The target was a TetR/AcrR family transcriptional regulator from Bacteroidota.

Target sequence: MYATISKTKKTLIDAARELFASHGKNNTTMNDIAEASNKGRRTLYTYFKNKDEVYKAVIENEVNIVMQALSENAQSNLDPYEKLKSHIIIHLESIKNSVTRNGTLRADFFRDIYEVERTRRKMDTLELGLIQGILEEGVEKKEFKQTDTEVLSTIILYSLKGLEVPYIRQNIPKFEENKEEIVEVIFKGIRRNH

Starting nanobody, numbered sequentially along the chain: EVQLVESGGGLVQPGGSLRLSCTASGMIGFIYSMGWYRQAPGNQRELAATIRNAGFTKYADSVKGRFTISRDKNTVYLQMNSLKPEDTAVYYCHLRVITEPLRRESYWGQGTQVTVSS

Structures and outcomes alike were computational, so a prediction model, not an assay, decided every verdict.

My read on the first swap, F30→V in the binder's CDR1, was a probable gain in affinity. F30 had rested against the target's T125, L126 and G129, and the smaller valine kept the first two. Nearby, binder Y32 gained contact with target G133 and a hydrogen bond to E136, while binder K58 lost its salt bridge to E140. A compact side chain may have let the loop settle better. This variant became the working design.

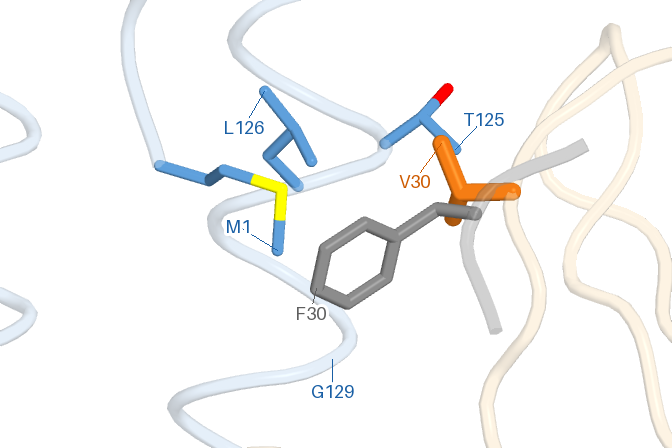
F30→V beside target T125, L126 and G129, with the old side chain gray, the new one orange and target residues blue. These views use one predicted model apiece and draw its polar contacts as dashes; the discussion ignores those that don't recur across predictions.

For R104→H in CDR3, predicted affinity was severely compromised. The arginine had lain against target L128 and E150 and made hydrogen bonds to Q132, S153, T154 and the backbone of E150. With histidine, no reliable complex emerged. Presumably the short ring could replace neither arginine's reach nor its many hydrogen-bond donors.

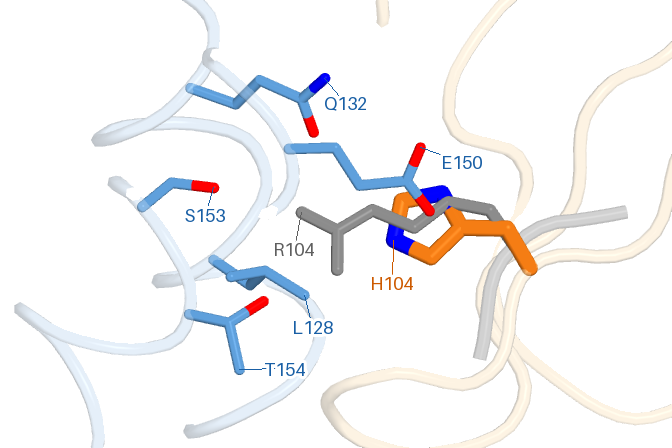
R104→H with target L128, Q132, E150, S153 and T154.

Carrying A54→R in CDR2, the binder was predicted to bind far worse than the working design. The alanine had only grazed target Q75, and the arginine variant could not be placed with confidence. A long, charged side chain probably did not fit there, however little alanine had contributed.

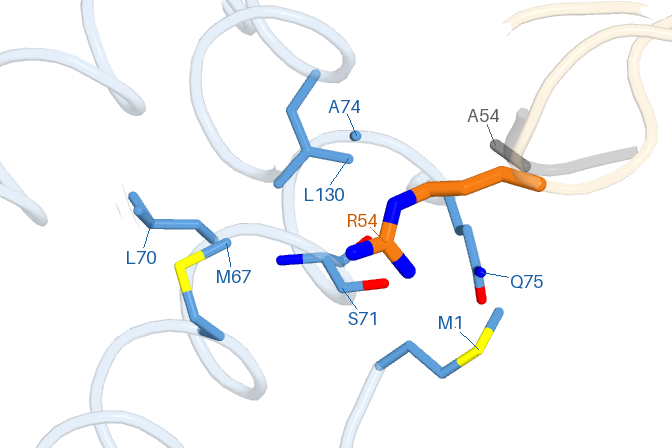
A54→R laid onto the earlier design's pose, near target A74, Q75 and L130.

The Y32→V variant, in CDR1, was judged an equivalent binder by the prediction. Tyrosine had touched target G129, Q132, G133 and E136, hydrogen-bonding to the last, whereas valine reached only Q132. Binder R96 lost its salt bridge to target E136, and R104 gained one to E150. The ring seemed dispensable, but the working design kept it.

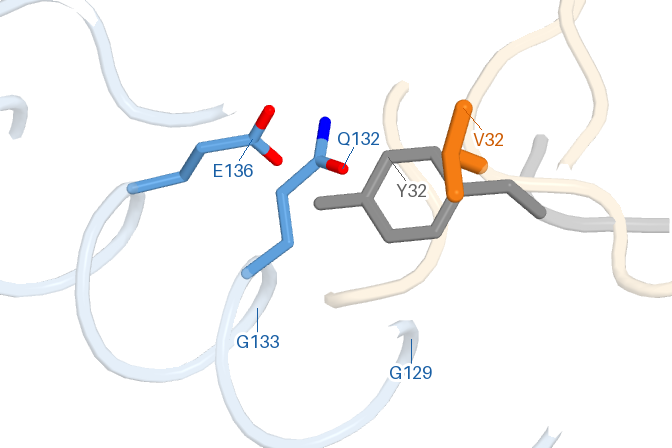
Y32→V with target G129, Q132, G133 and E136.

With R104→P, recognition of the target was expected to deteriorate sharply. No trustworthy pose remained. Proline has no side-chain donors to offer target Q132, S153 or T154, and it also constrains the backbone. As with histidine, losing the arginine's network was the likely cause.

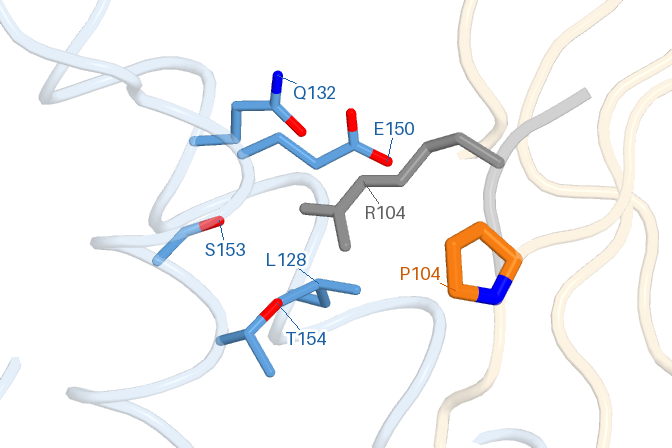
R104→P with target L128, Q132, E150, S153 and T154.

I read Y32→W as a probable loss in affinity. Tryptophan contacted target L128, G129 and Q132 but gave up G133 and E136. The pose shifted, and two salt bridges broke: binder R52 to target E140, and binder R96 to target E136. The larger ring may have been accommodated only by moving the whole binder.

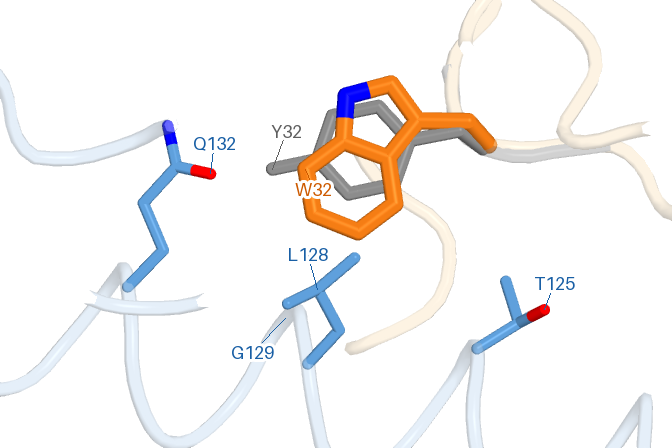
Y32→W near target L128, G129 and Q132, with the old binder laid onto the new pose.

For R52→Y in CDR2, computed affinity improved. Arginine had formed salt bridges with target E136 and E140 and a hydrogen bond to the backbone of G133. Tyrosine instead leaned on E136 and hydrogen-bonded to it, while binder Y32 let go of E136 and G133. Binder K58 regained contact with target E140, and binder E100 with target R121. Evidently a neutral hydrogen-bond donor could serve this acidic patch without a positive charge. The working design now carried V30 and Y52.

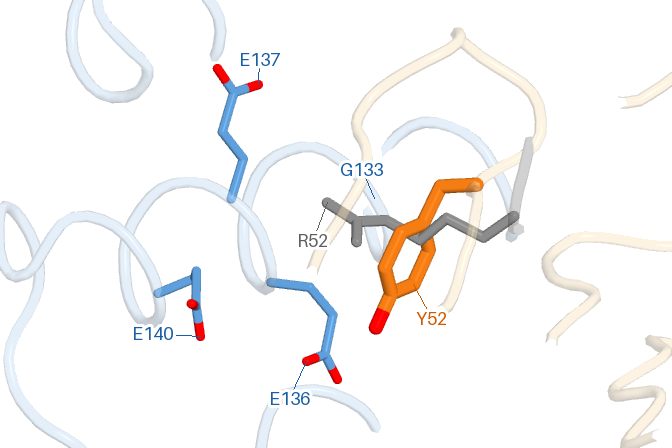
R52→Y with target G133, E136, E137 and E140.

Carrying Y32→P, the binder was modelled as binding worse than the working design. Tyrosine had sat against target G129 and Q132, while proline merely brushed G129. New contacts with target E136, from binder F56 and through a K58 salt bridge, did not compensate. Since valine had been tolerated, the lost Q132 contact or proline's rigid backbone was a likelier cause than small size.

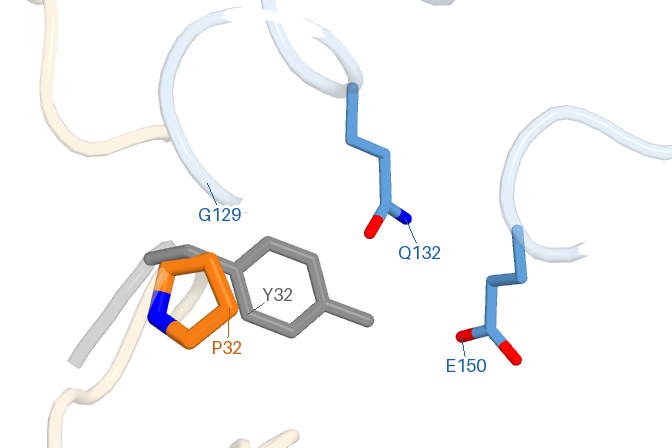
Y32→P with target G129, Q132 and E150.

The variant combining I98→H and R104→Y, both in CDR3, was predicted to be a badly impaired binder. I98 had supplied nonpolar contact with target T125 and L128, and R104 its hydrogen-bond network. The pair of replacements left no dependable model of the complex. Given the earlier results, losing R104 could have been enough, so the effect of H98 remained unknown.

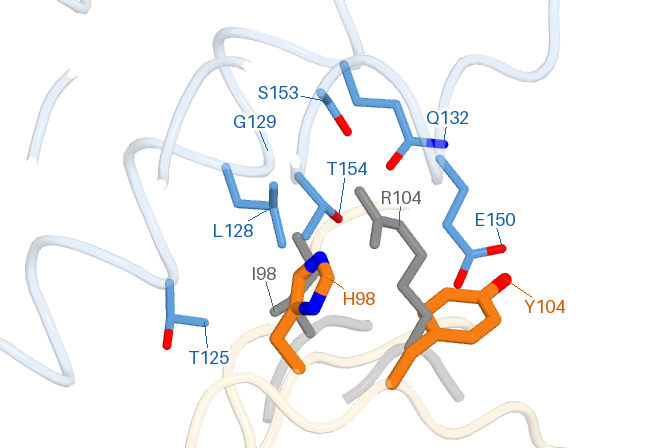
I98→H and R104→Y with target T125, L128, Q132, E150, S153 and T154.

With Y52→H, recognition was expected to continue essentially unaltered. Histidine preserved the hydrogen bond to target E136, though not the ring's packing against it. This suggested that either polar ring could do the job. Y52 stayed in the working design.

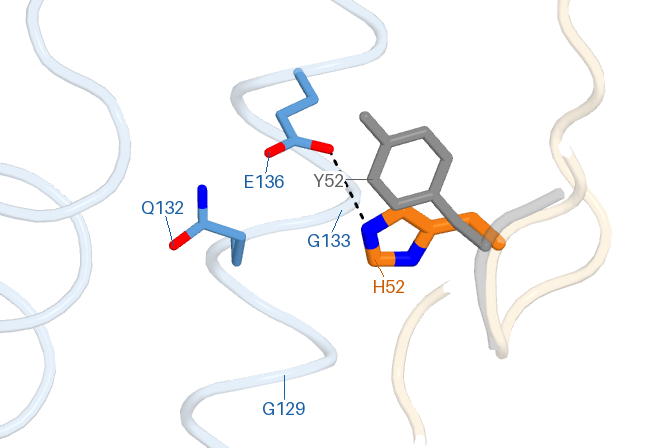
Y52→H with target G129, Q132, G133 and E136.

My read on Y32→L together with A54→I was a probable gain in affinity. Leucine kept the contact with target Q132 and dropped G129, whose backbone now took a hydrogen bond from binder N53. Alanine had touched only target A74, but isoleucine also reached L130, G133 and E137. Filling that space with a nonpolar side chain was a plausible benefit, though neither swap was tested alone. Both entered the working design.

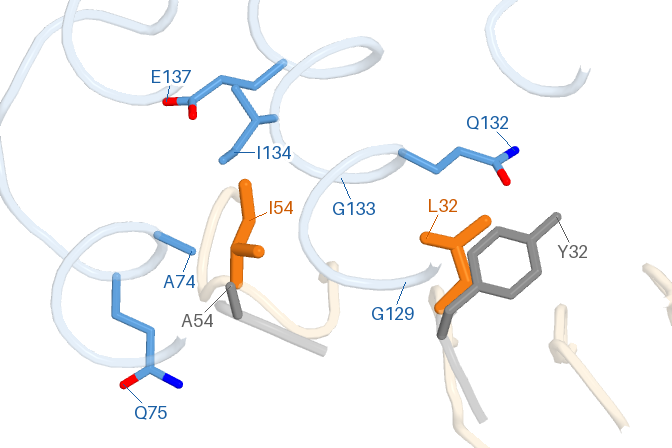
Y32→L and A54→I with target A74, G129, Q132, G133 and E137.

For V30→D in CDR1 with F56→Y in CDR2, predicted affinity was heavily compromised. Aspartate kept target T125, lost L126 and formed a salt bridge with R121. Phenylalanine had lain along target E137, E140 and K141, whereas tyrosine sat against G133 and E136 and hydrogen-bonded to E140. The pose moved, taking binder L32 from target Q132 to L128 and binder Y52 from E136 to Q132. The new polar bonds apparently did not repay that rearrangement, and the blame could not be divided between the swaps.

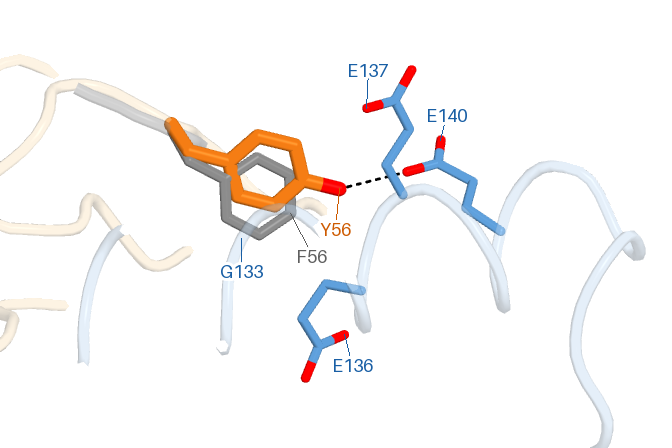
F56→Y with target G133, E136, E137 and E140, the old binder laid onto the new pose.

Carrying I54→V, the binder was predicted to bind much like the working design. Valine held target A74 and G133 but fell short of L130 and E137. Binder Y52 lost its hydrogen bond to target E136, while the backbone of binder N53 gained one to Q75. Isoleucine's extra reach seemed unnecessary, though it was retained.

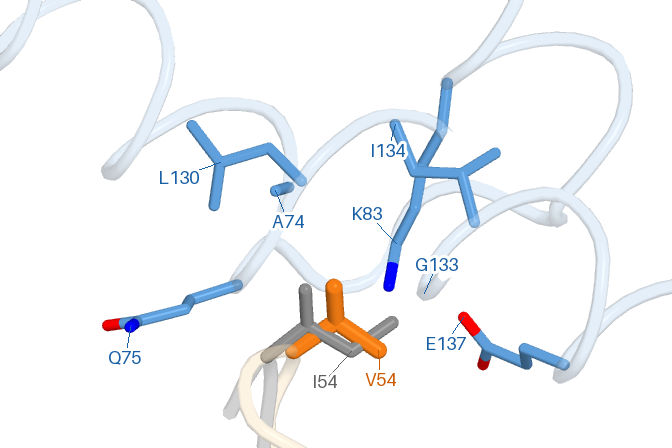
I54→V with target A74, L130, G133 and E137.

The variant with I54→L and, in CDR3, E100→D came out as an equivalent binder in the model. Leucine kept target A74 and G133, exchanging L130 and E137 for I134. The shorter aspartate only skimmed target R121, which glutamate had rested on, and T125. Binder Y52 lost its hydrogen bond to target E136, F56 its contact with E137, and L102 its contact with D124. The contacts did not explain why these losses cost so little. Neither swap was kept.

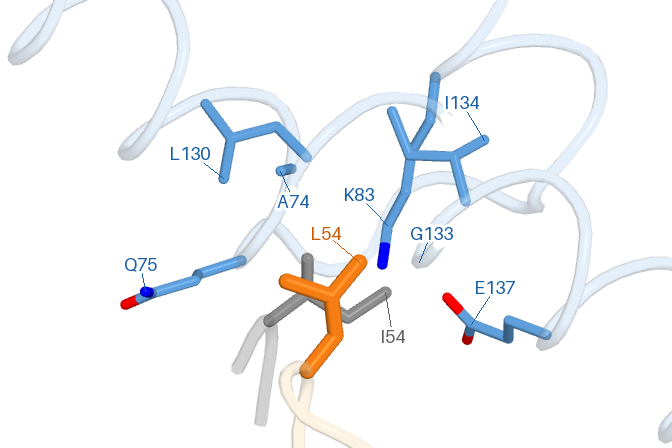
I54→L with target A74, L130, G133, I134 and E137.

With L102→Y in CDR3, recognition was expected to stay about the same. Leucine had nestled among target D124, T125, L128, L157 and Y158. Tyrosine kept all but T125 and added a hydrogen bond to D124. This largely nonpolar site appeared to accept a ring without rewarding it, and L102 remained.

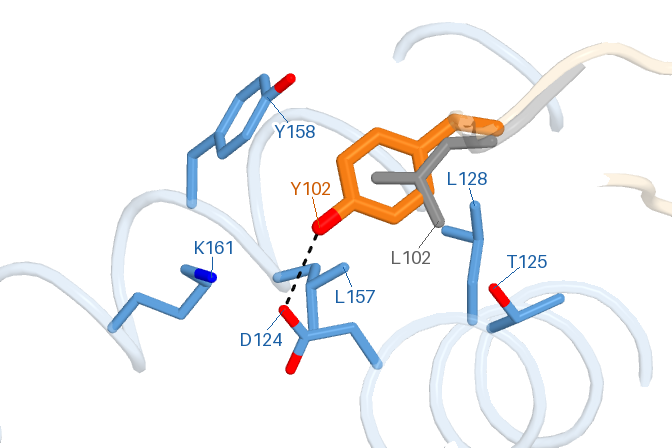
L102→Y with target D124, T125, L128, L157 and Y158.

I read L32→R with N53→Y, in CDR1 and CDR2, as a probable loss in affinity. Arginine traded leucine's contact with target Q132 for a salt bridge to E136. Tyrosine touched target L130 but gave up asparagine's hydrogen bond to the G129 backbone. Binder Y52 also lost its hydrogen bond to target E136, and I54 its contact with E137. The arginine may have competed with Y52 for E136, but either swap could have been responsible.

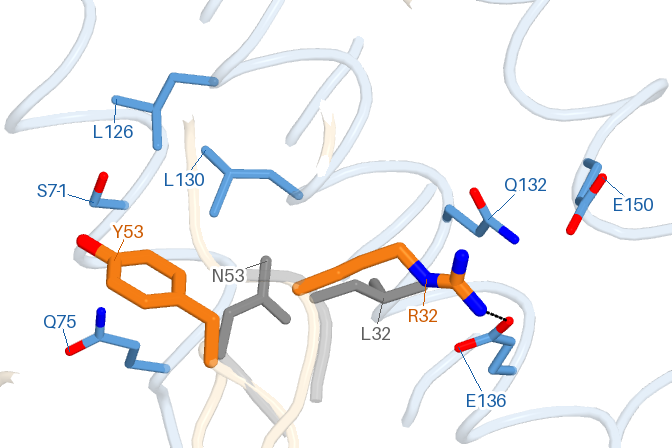
L32→R and N53→Y with target L130, Q132 and E136.

The best design overall carried F30→V, Y32→L, R52→Y and A54→I. It was predicted to bind far better than the starting nanobody, with a confidently modelled interface.

Final sequence: EVQLVESGGGLVQPGGSLRLSCTASGMIGVILSMGWYRQAPGNQRELAATIYNIGFTKYADSVKGRFTISRDKNTVYLQMNSLKPEDTAVYYCHLRVITEPLRRESYWGQGTQVTVSS

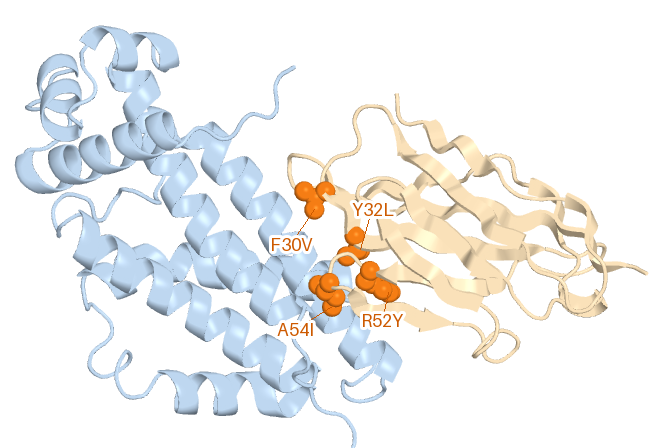
The whole final complex, with the target pale blue, the binder pale orange and the side chains that differ from the start as orange spheres.

Against this helical surface, the predictions favored, above all, arginine at binder position 104, reaching target Q132, E150, S153 and T154. Every variant that replaced it lost a credible pose. Beside it, I98 and either leucine or tyrosine at 102 covered the patch around target L128. In CDR1, the predictions favored compact valine at 30 and a residue at 32 that touched target Q132, with leucine, valine and tyrosine all workable. In CDR2, they favored tyrosine or histidine at 52 facing target E136, and isoleucine, valine or leucine at 54 against A74 and G133. The best design also kept N53 bonded to the target's G129 backbone, F56 along E137, E140 and K141, and salt bridges from K58 to E140 and R96 to E136.

The predictions disfavored tryptophan or proline at 32, arginine at 54, and the pairs D30 with Y56 and R32 with Y53. Although this target offered many charged residues, adding a salt bridge was no guarantee of a predicted gain. The improvements came with neutral side chains of suitable size, around an intact R104.